Engineer: The target is the Bro-N domain-containing protein from Caerostris: MALHHFSFLYDSEQHDITYIKDKDGSPWFKADDIDEVLEYRHFLSADYQKEWHEIGDSGNEDPYTLFVNTRGLLKWLSSTIDTPEKEAFKRWIVNEPLPTIRGPHILQVYKKKKKK
The starting minibinder is: SPADEAEIRELQKEVLAIAQRYAERGALSPEDRAELEALGRRIKALGAPEQLNDFLYDNGMKPPDTRRIMFVVQNA

Structure prediction before any mutation:
């Protein structure tokens, strides 16, 4: 199974966001990569995260590296205290990576969570 | 309730001790994992996993380690 990346650029800094699609085609994002930008400290329920050994092949990552699904990522995006960089990241990820991976309908899901 | 909050504080201290050993050693012993699972079940029964998460960060745990501990708690 191949690891994929998107790159977020802000003020000349590059942040690579790692993801993989599981056997069902659902995307899983490396938690530490998201957190380098969002600095999210709230916890996610068990339905939103898995360890690498649950979704990928051995040898590419530490078996215990945590990955979050789309719902967990959207929860992080809606819950983080905003700064200019974090707001830019949120706009970027929901307008480029997520629609590319999941399809354009994901924008409507994010907009509904933001209003609520 | 005041009694629930006191129990939560005691459970938090026990989890922190496990988390600190994990951070130092890079692994959970089978005994520490079993204890963490039992503590996690009780913390969830008290509705307090978010409070535990905040407590770990407030006591200096780093994000990767905290996420690992909370993953075990949530899957307990």
């Amino acid at each position: 199974m191949a690891l994929h990346h998107f790159s977020f650029l802000y003020d000349s800094e590059q942040h690579d966001i790692t993801y993989i699609k599981d056997k069902d085609g659902s995307p899983w994002f490396k938690a530490d990569d998201i957190d380098e930008v969002l600095e999210y400290r709230h916890f996610l329920s068990a339905d939103y995260q898995k360890e690498w050994h649950e979704i990928g092949d051995s040898g590419n990552e530490d078996p215990y590296t945590l990955f979050v699904n789309t719902r967990g990522l959207l929860k992080w995006l809606s819950s983080t205290i905003d700064t200019p960089e974090k707001e830019a990241f949120k706009r970027w990820i929901v307008n480029e990576p997520l629609p590319t991976i999941r399809g354009p309908h994901i924008l409507q899901v994010y907009k509904k969570k933001k209003k609520k | 309730s005041p009694a629930d909050e006191a129990e939560i504080r005691e459970l938090q201290k026990e989890v922190l001790a496990i988390a600190q050993r994990y951070a130092e050693r890079g692994a959970l012993s089978p005994e520490d994992r079993a204890e963490l699972e039992a503590l996690g079940r009780r913390i969830k029964a008290l509705g307090a996993p978010e409070q535990l998460n905040d407590f770990l960060y407030d006591n200096g745990m780093k994000p990767p380690d905290t996420r690992r501990i909370m993953f075990v708690v949530q899957n307990a």

Analyst: Every structure and effect on binding here is a computed prediction, not a measurement.

Engineer: The first step changes the binder's P to G at position 49, E to K at 50, R to E at 67 and F to Y at 71. What do the original residues touch?

Analyst: On the target, P49 and E50 touch F43, R67 pairs with D32 and D35, and F71 covers Q49, K50, E51 and L66. Predicted binding is reduced, with no reliable placement. Putting glutamate beside two aspartates may contribute.

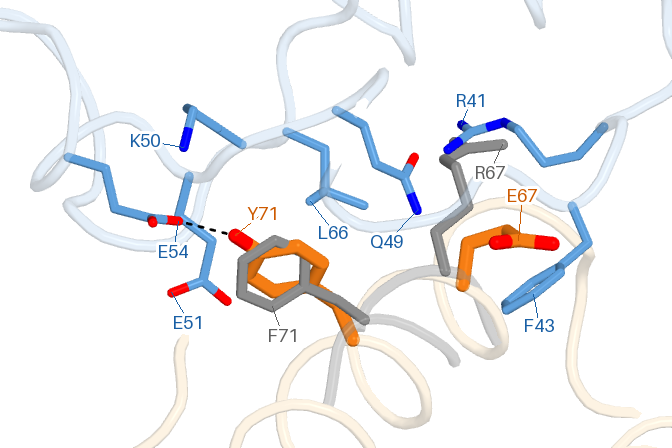
Positions 71 (F to Y) and 67 (R to E) near target F43, E51 and L66, with old side chains gray, new ones orange and target residues blue. In every panel, a dashed line is a polar contact in that particular model; the description keeps to bonds found in a majority of the models.

Engineer: What about P to K at position 64, which grazes target D32, and R to K at 67?

Analyst: Predicted binding is essentially unchanged, so the starting design stays. K64 rests against D32, while K67 pairs with D35, touches W76 and hydrogen-bonds to Y40's backbone. These may just offset arginine's lost bridge to D32.

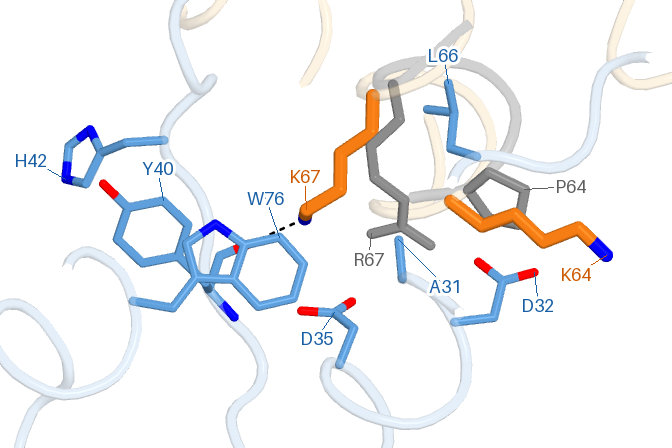
Lysines at 64 and 67 near target D32, D35 and W76.

Engineer: Next come P to W at position 49, beside target F43, and Y to D at 57, which lies against target R41.

Analyst: Computed binding goes down, and the pose is uncertain. Tryptophan may crowd F43, or aspartate may offer R41 too little surface.

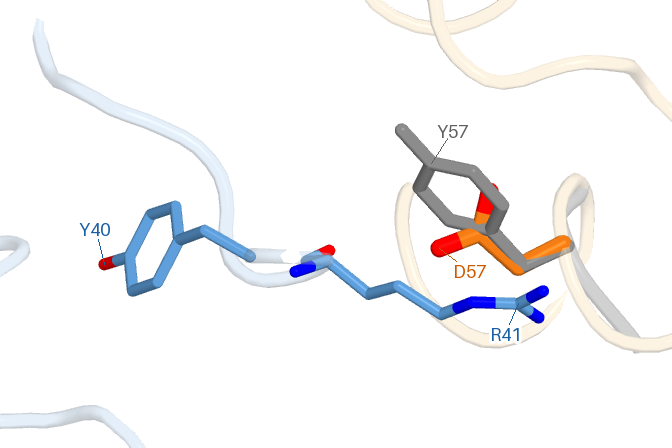
Y to D at 57, overlaid on the earlier pose near target Y40 and R41.

Engineer: And Y to L at position 22, with no steady target contact, plus N to S at 75, which brushes target A46?

Analyst: The modelled interface improves greatly, making this the current lead. Neither residue gains contacts, so the cause is unclear. Elsewhere, binder R33, P63 and F71 reach target Y64, D35 and A46 respectively, while binder R68 releases E51 and Y64.

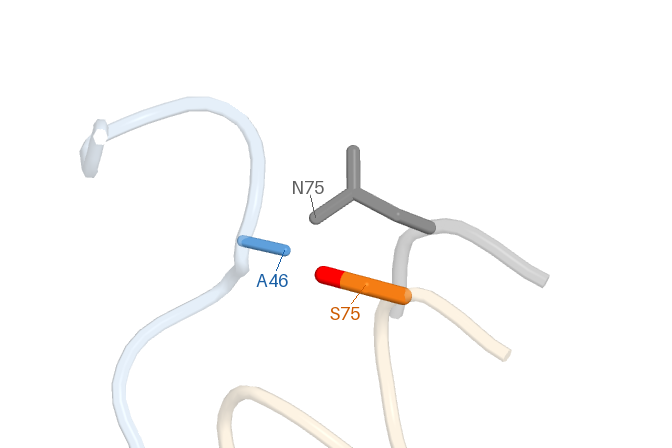
N to S at 75 beside target A46.

Engineer: On that lead, take P to A at position 63 and R to K at 67. P63 touches target D35 and E39; R67 touches D35, L66 and W76.

Analyst: Computed binding goes up, and both carry forward. A63 retains D35, and K67 keeps the D35 salt bridge while adding the bond to Y40's backbone. That bond may help, though it brought no net gain earlier.

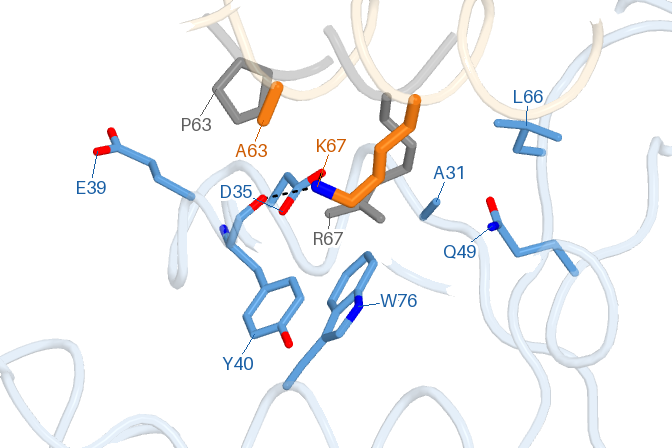
A63 and K67 near target D35, E39, Y40 and W76.

Engineer: How about E to L at position 50, against target F43, with Y to D at 57, against target R41?

Analyst: Predicted binding is sharply reduced, with no dependable pose. Aspartate could complement R41's charge, but losing the broad tyrosine ring may matter more.

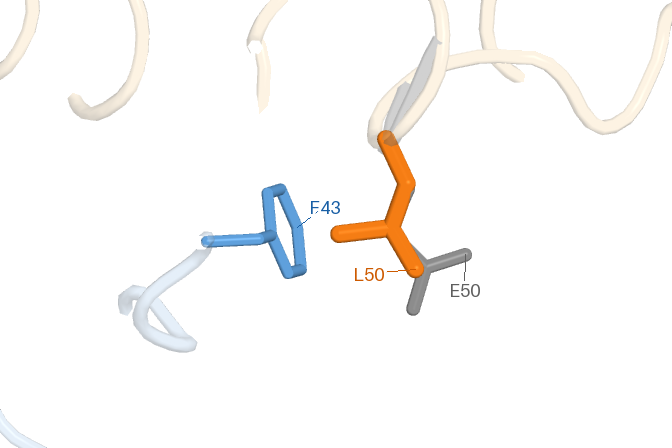
E to L at 50, overlaid on the earlier pose beside target F43.

Engineer: Now Y to S at position 57, P to A at 64 and R to Y at 68, which touch target R41, D32 and L66 respectively.

Analyst: This is a far poorer predicted binder, and its placement is unresolved. Losing a ring at 57 or a charge at 68 could each be responsible.

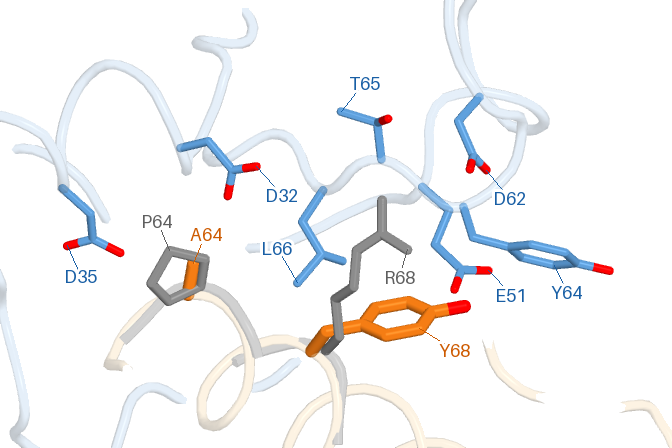
A64 and Y68 overlaid on the earlier pose near target D32, D62 and L66.

Engineer: Consider Y to F at position 57, A to R at 63, R to H at 68 and Q to E at 74. The first three touch target R41, D35 and L66; Q74 lies along F43 and hydrogen-bonds to the L44 and A46 backbone.

Analyst: The modelled interface deteriorates badly, leaving no trustworthy pose. Glutamate lacks glutamine's hydrogen-bond donor, one possible cause among four substitutions.

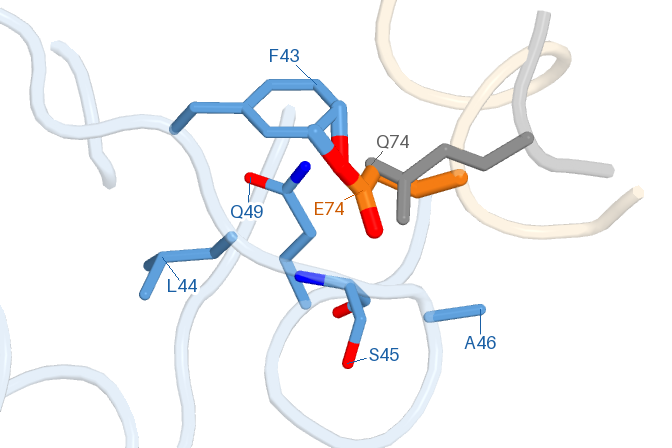
Q to E at 74 near target F43, L44 and A46.

Engineer: The next step has E to R at position 14, E to A at 24, P to K at 64 and D to W at 65. Only P64 has a steady target contact, D32.

Analyst: Predicted binding is improved, and all four join the current lead. K64 still touches D32, and binder R68 gains a salt bridge to D62 and a hydrogen bond to T65. Shedding three acidic residues may suit this acidic target patch.

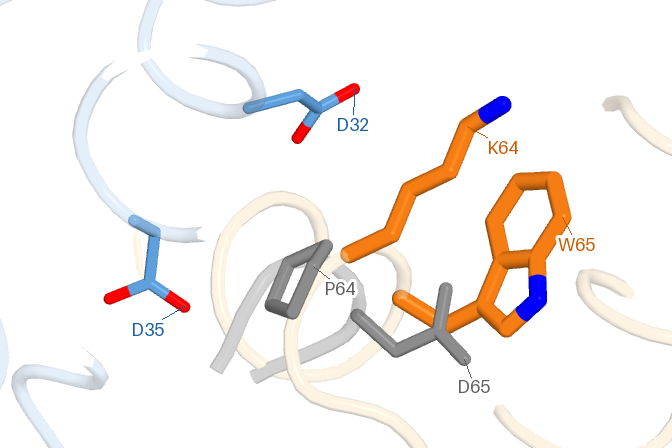
K64 and W65 near target D32 and D35.

Engineer: What of K to R at position 67, which engages target D35, W76 and Y40, with Q to E at 74, on target F43?

Analyst: The pair is predicted to diminish binding. R67 keeps D35 and W76 but loses the Y40 backbone bond, and E74 brings a charge against F43. Either could cost.

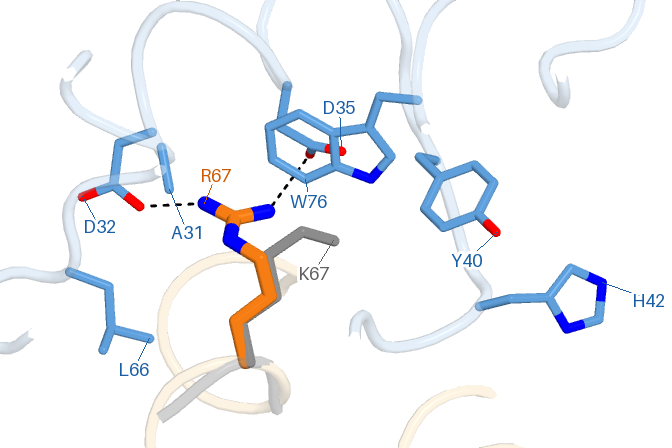
K to R at 67 near target D35, Y40 and W76.

Engineer: Then N to L at position 53 and Y to P at 57? N53 touches target F43 and bonds to the backbone of R41, where Y57 rests.

Analyst: Computed binding goes down steeply, with no settled pose. Leucine's side chain cannot make that hydrogen bond, and proline probably disrupts the helix.

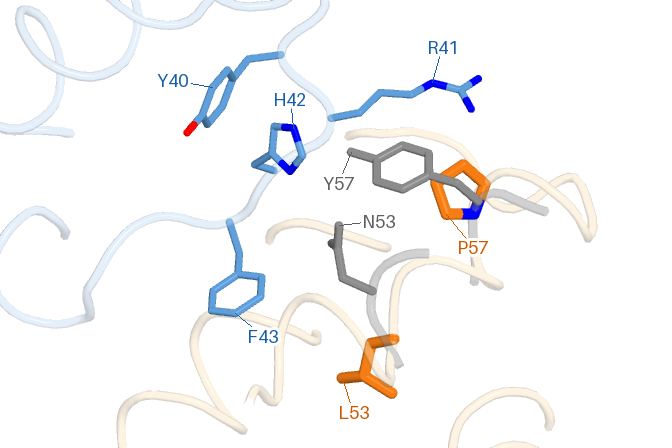
L53 and P57 overlaid on the earlier pose near target R41 and F43.

Engineer: Suppose Y to L at position 57, on target R41, and Q to N at 74, on target F43.

Analyst: Predicted binding is greatly reduced. Both keep their partners, but binder P49 leaves F43. The smaller side chains perhaps fit less snugly.

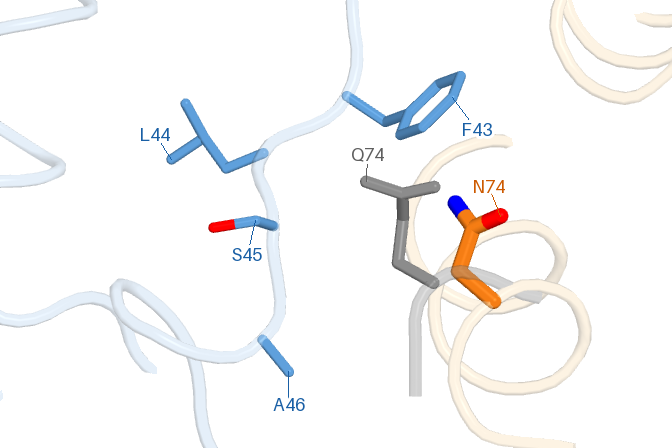
Q to N at 74 near target F43 and A46.

Engineer: What about K to S at position 64, against target D32, and F to Y at 71, against target A46, Q49, E51 and L66?

Analyst: It is a poorer predicted binder. Y71 gains a hydrogen bond to E54, but S64 hardly reaches D32 and binder R68 loses its bond to T65. The losses apparently outweigh the gain.

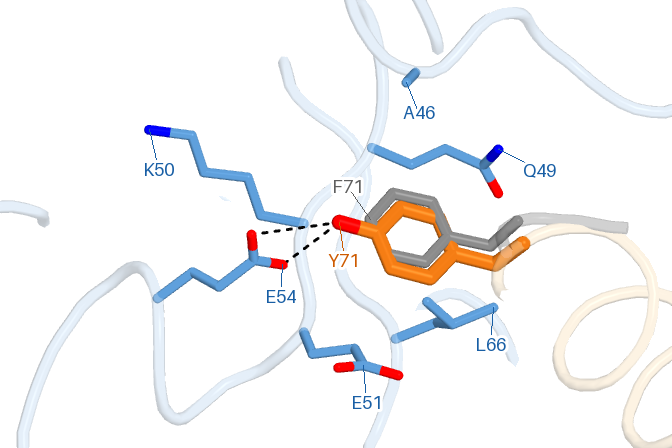
F to Y at 71 near target E51, E54 and L66.

Engineer: Now N to Y at position 53, Q to L at 74 and S to N at 75. N53 holds target R41 and F43, Q74 touches F43, and S75 skims A46.

Analyst: The modelled interface deteriorates severely. Y53 keeps the R41 backbone bond and L74 still meets F43, but binder positions 49, 50 and 53 all leave that ring. The bulky tyrosine may displace this helix.

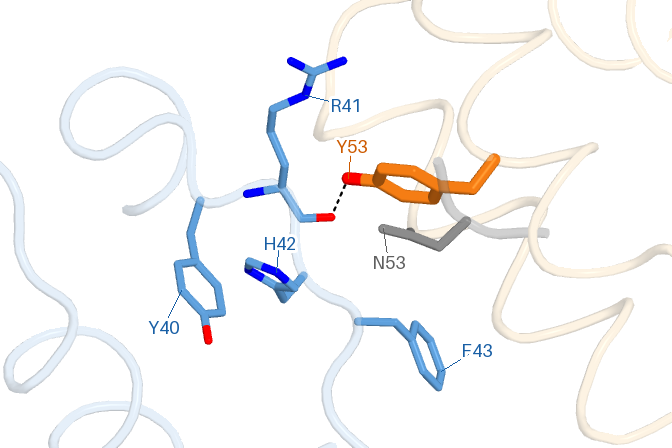
N to Y at 53 near target R41 and F43.

Engineer: And A to E at position 24, without a steady target contact, plus K to S at 64, on target D32?

Analyst: Computed binding goes down a long way. S64 only grazes D32, and E24 finds no partner. The contacts hardly explain so large a drop, though the added negative charge might.

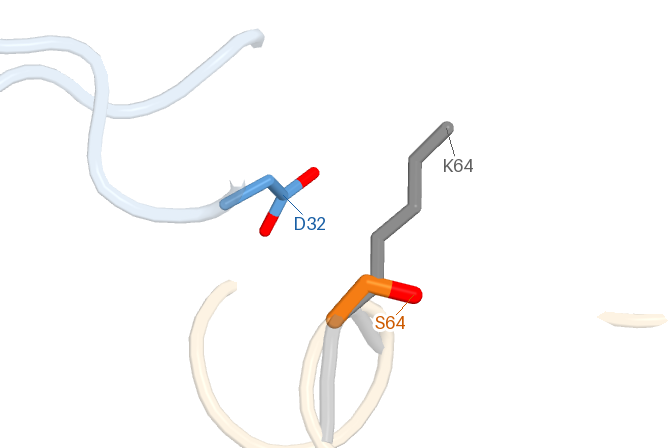
K to S at 64 beside target D32.

Engineer: Next are V to I at position 15, A to R at 27 and M to L at 61, none steadily touching the target.

Analyst: Together they are predicted to boost binding, and become the current lead. R27 reaches from a loop onto target Y64, although binder K64 loosens from D32. Arginine against an aromatic ring plausibly helps, but the other two could act through the fold.

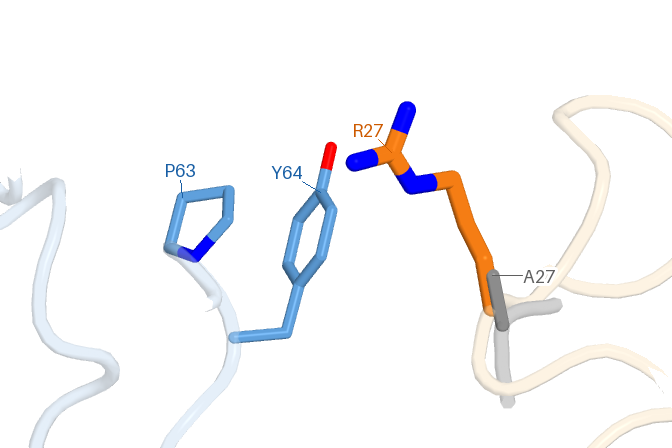
A to R at 27 near target P63 and Y64.

Engineer: What about R to K at position 33, now salt-bridged to target E51, and K to E at 64, just brushing target D32?

Analyst: Predicted binding is heavily reduced. K33 loses the bridge, perhaps lacking arginine's reach, and E64 sits close to D32, where like charges probably repel.

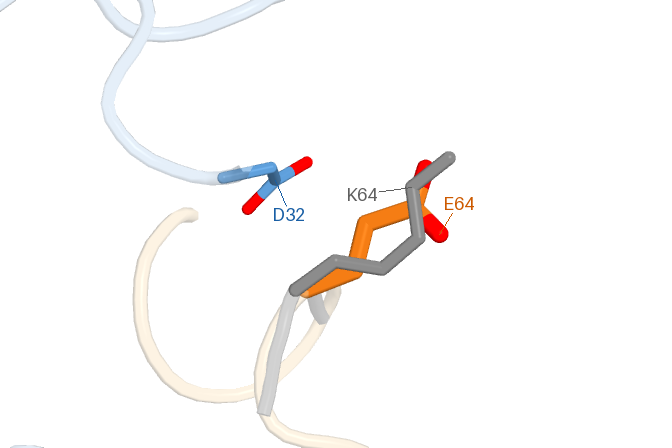
K to E at 64 beside target D32.

Engineer: And Y to E at position 57, on target R41, with Q to M at 74, on target F43?

Analyst: This is a much poorer predicted binder. E57 salt-bridges R41 and M74 meets F43, yet binder N53 loses its backbone bond, P49 leaves F43 and R27 leaves Y64. One charge pair seemingly cannot replace that network.

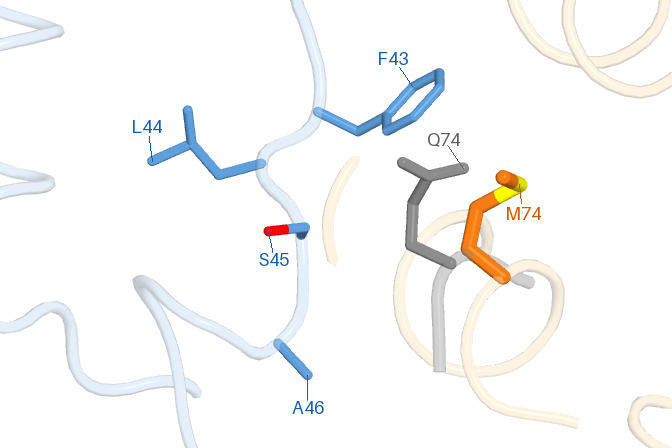
Q to M at 74 near target F43 and A46.

Engineer: Which design comes out best, and what does this target want?

Analyst: The lead that gained I15, R27 and L61, a far better predicted binder than the start: SPADEAEIRELQKRILAIAQRLAARGRLSPEDRAELEALGRRIKALGAPEQLNDFLYDNGLKAKWTKRIMFVVQSA

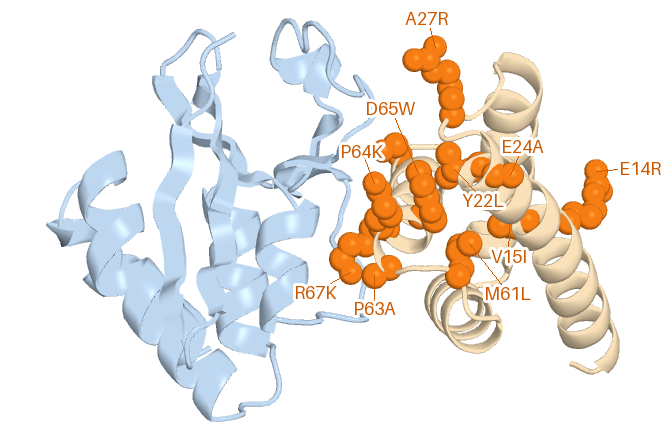
The final complex, target pale blue and binder pale orange, with side chains changed from the start as orange spheres.

Analyst: The predictions favor surrounding target F43 with binder P49, E50, N53, M70 and Q74, with the small amide of N53 bonding to R41's backbone and Y57's ring against R41. Binder F71 supplies an aromatic surface over target Q49, K50, E51 and L66. Positive side chains suit the rest: binder K67 at target D35 and Y40, R68 at D62, R33 at E51 and R27 on Y64, with K64 near D32.

They argue against acidic residues at binder positions 64 and 67, and against replacing N53, Y57 or Q74. Every substitution came with others, so these individual preferences remain inferences.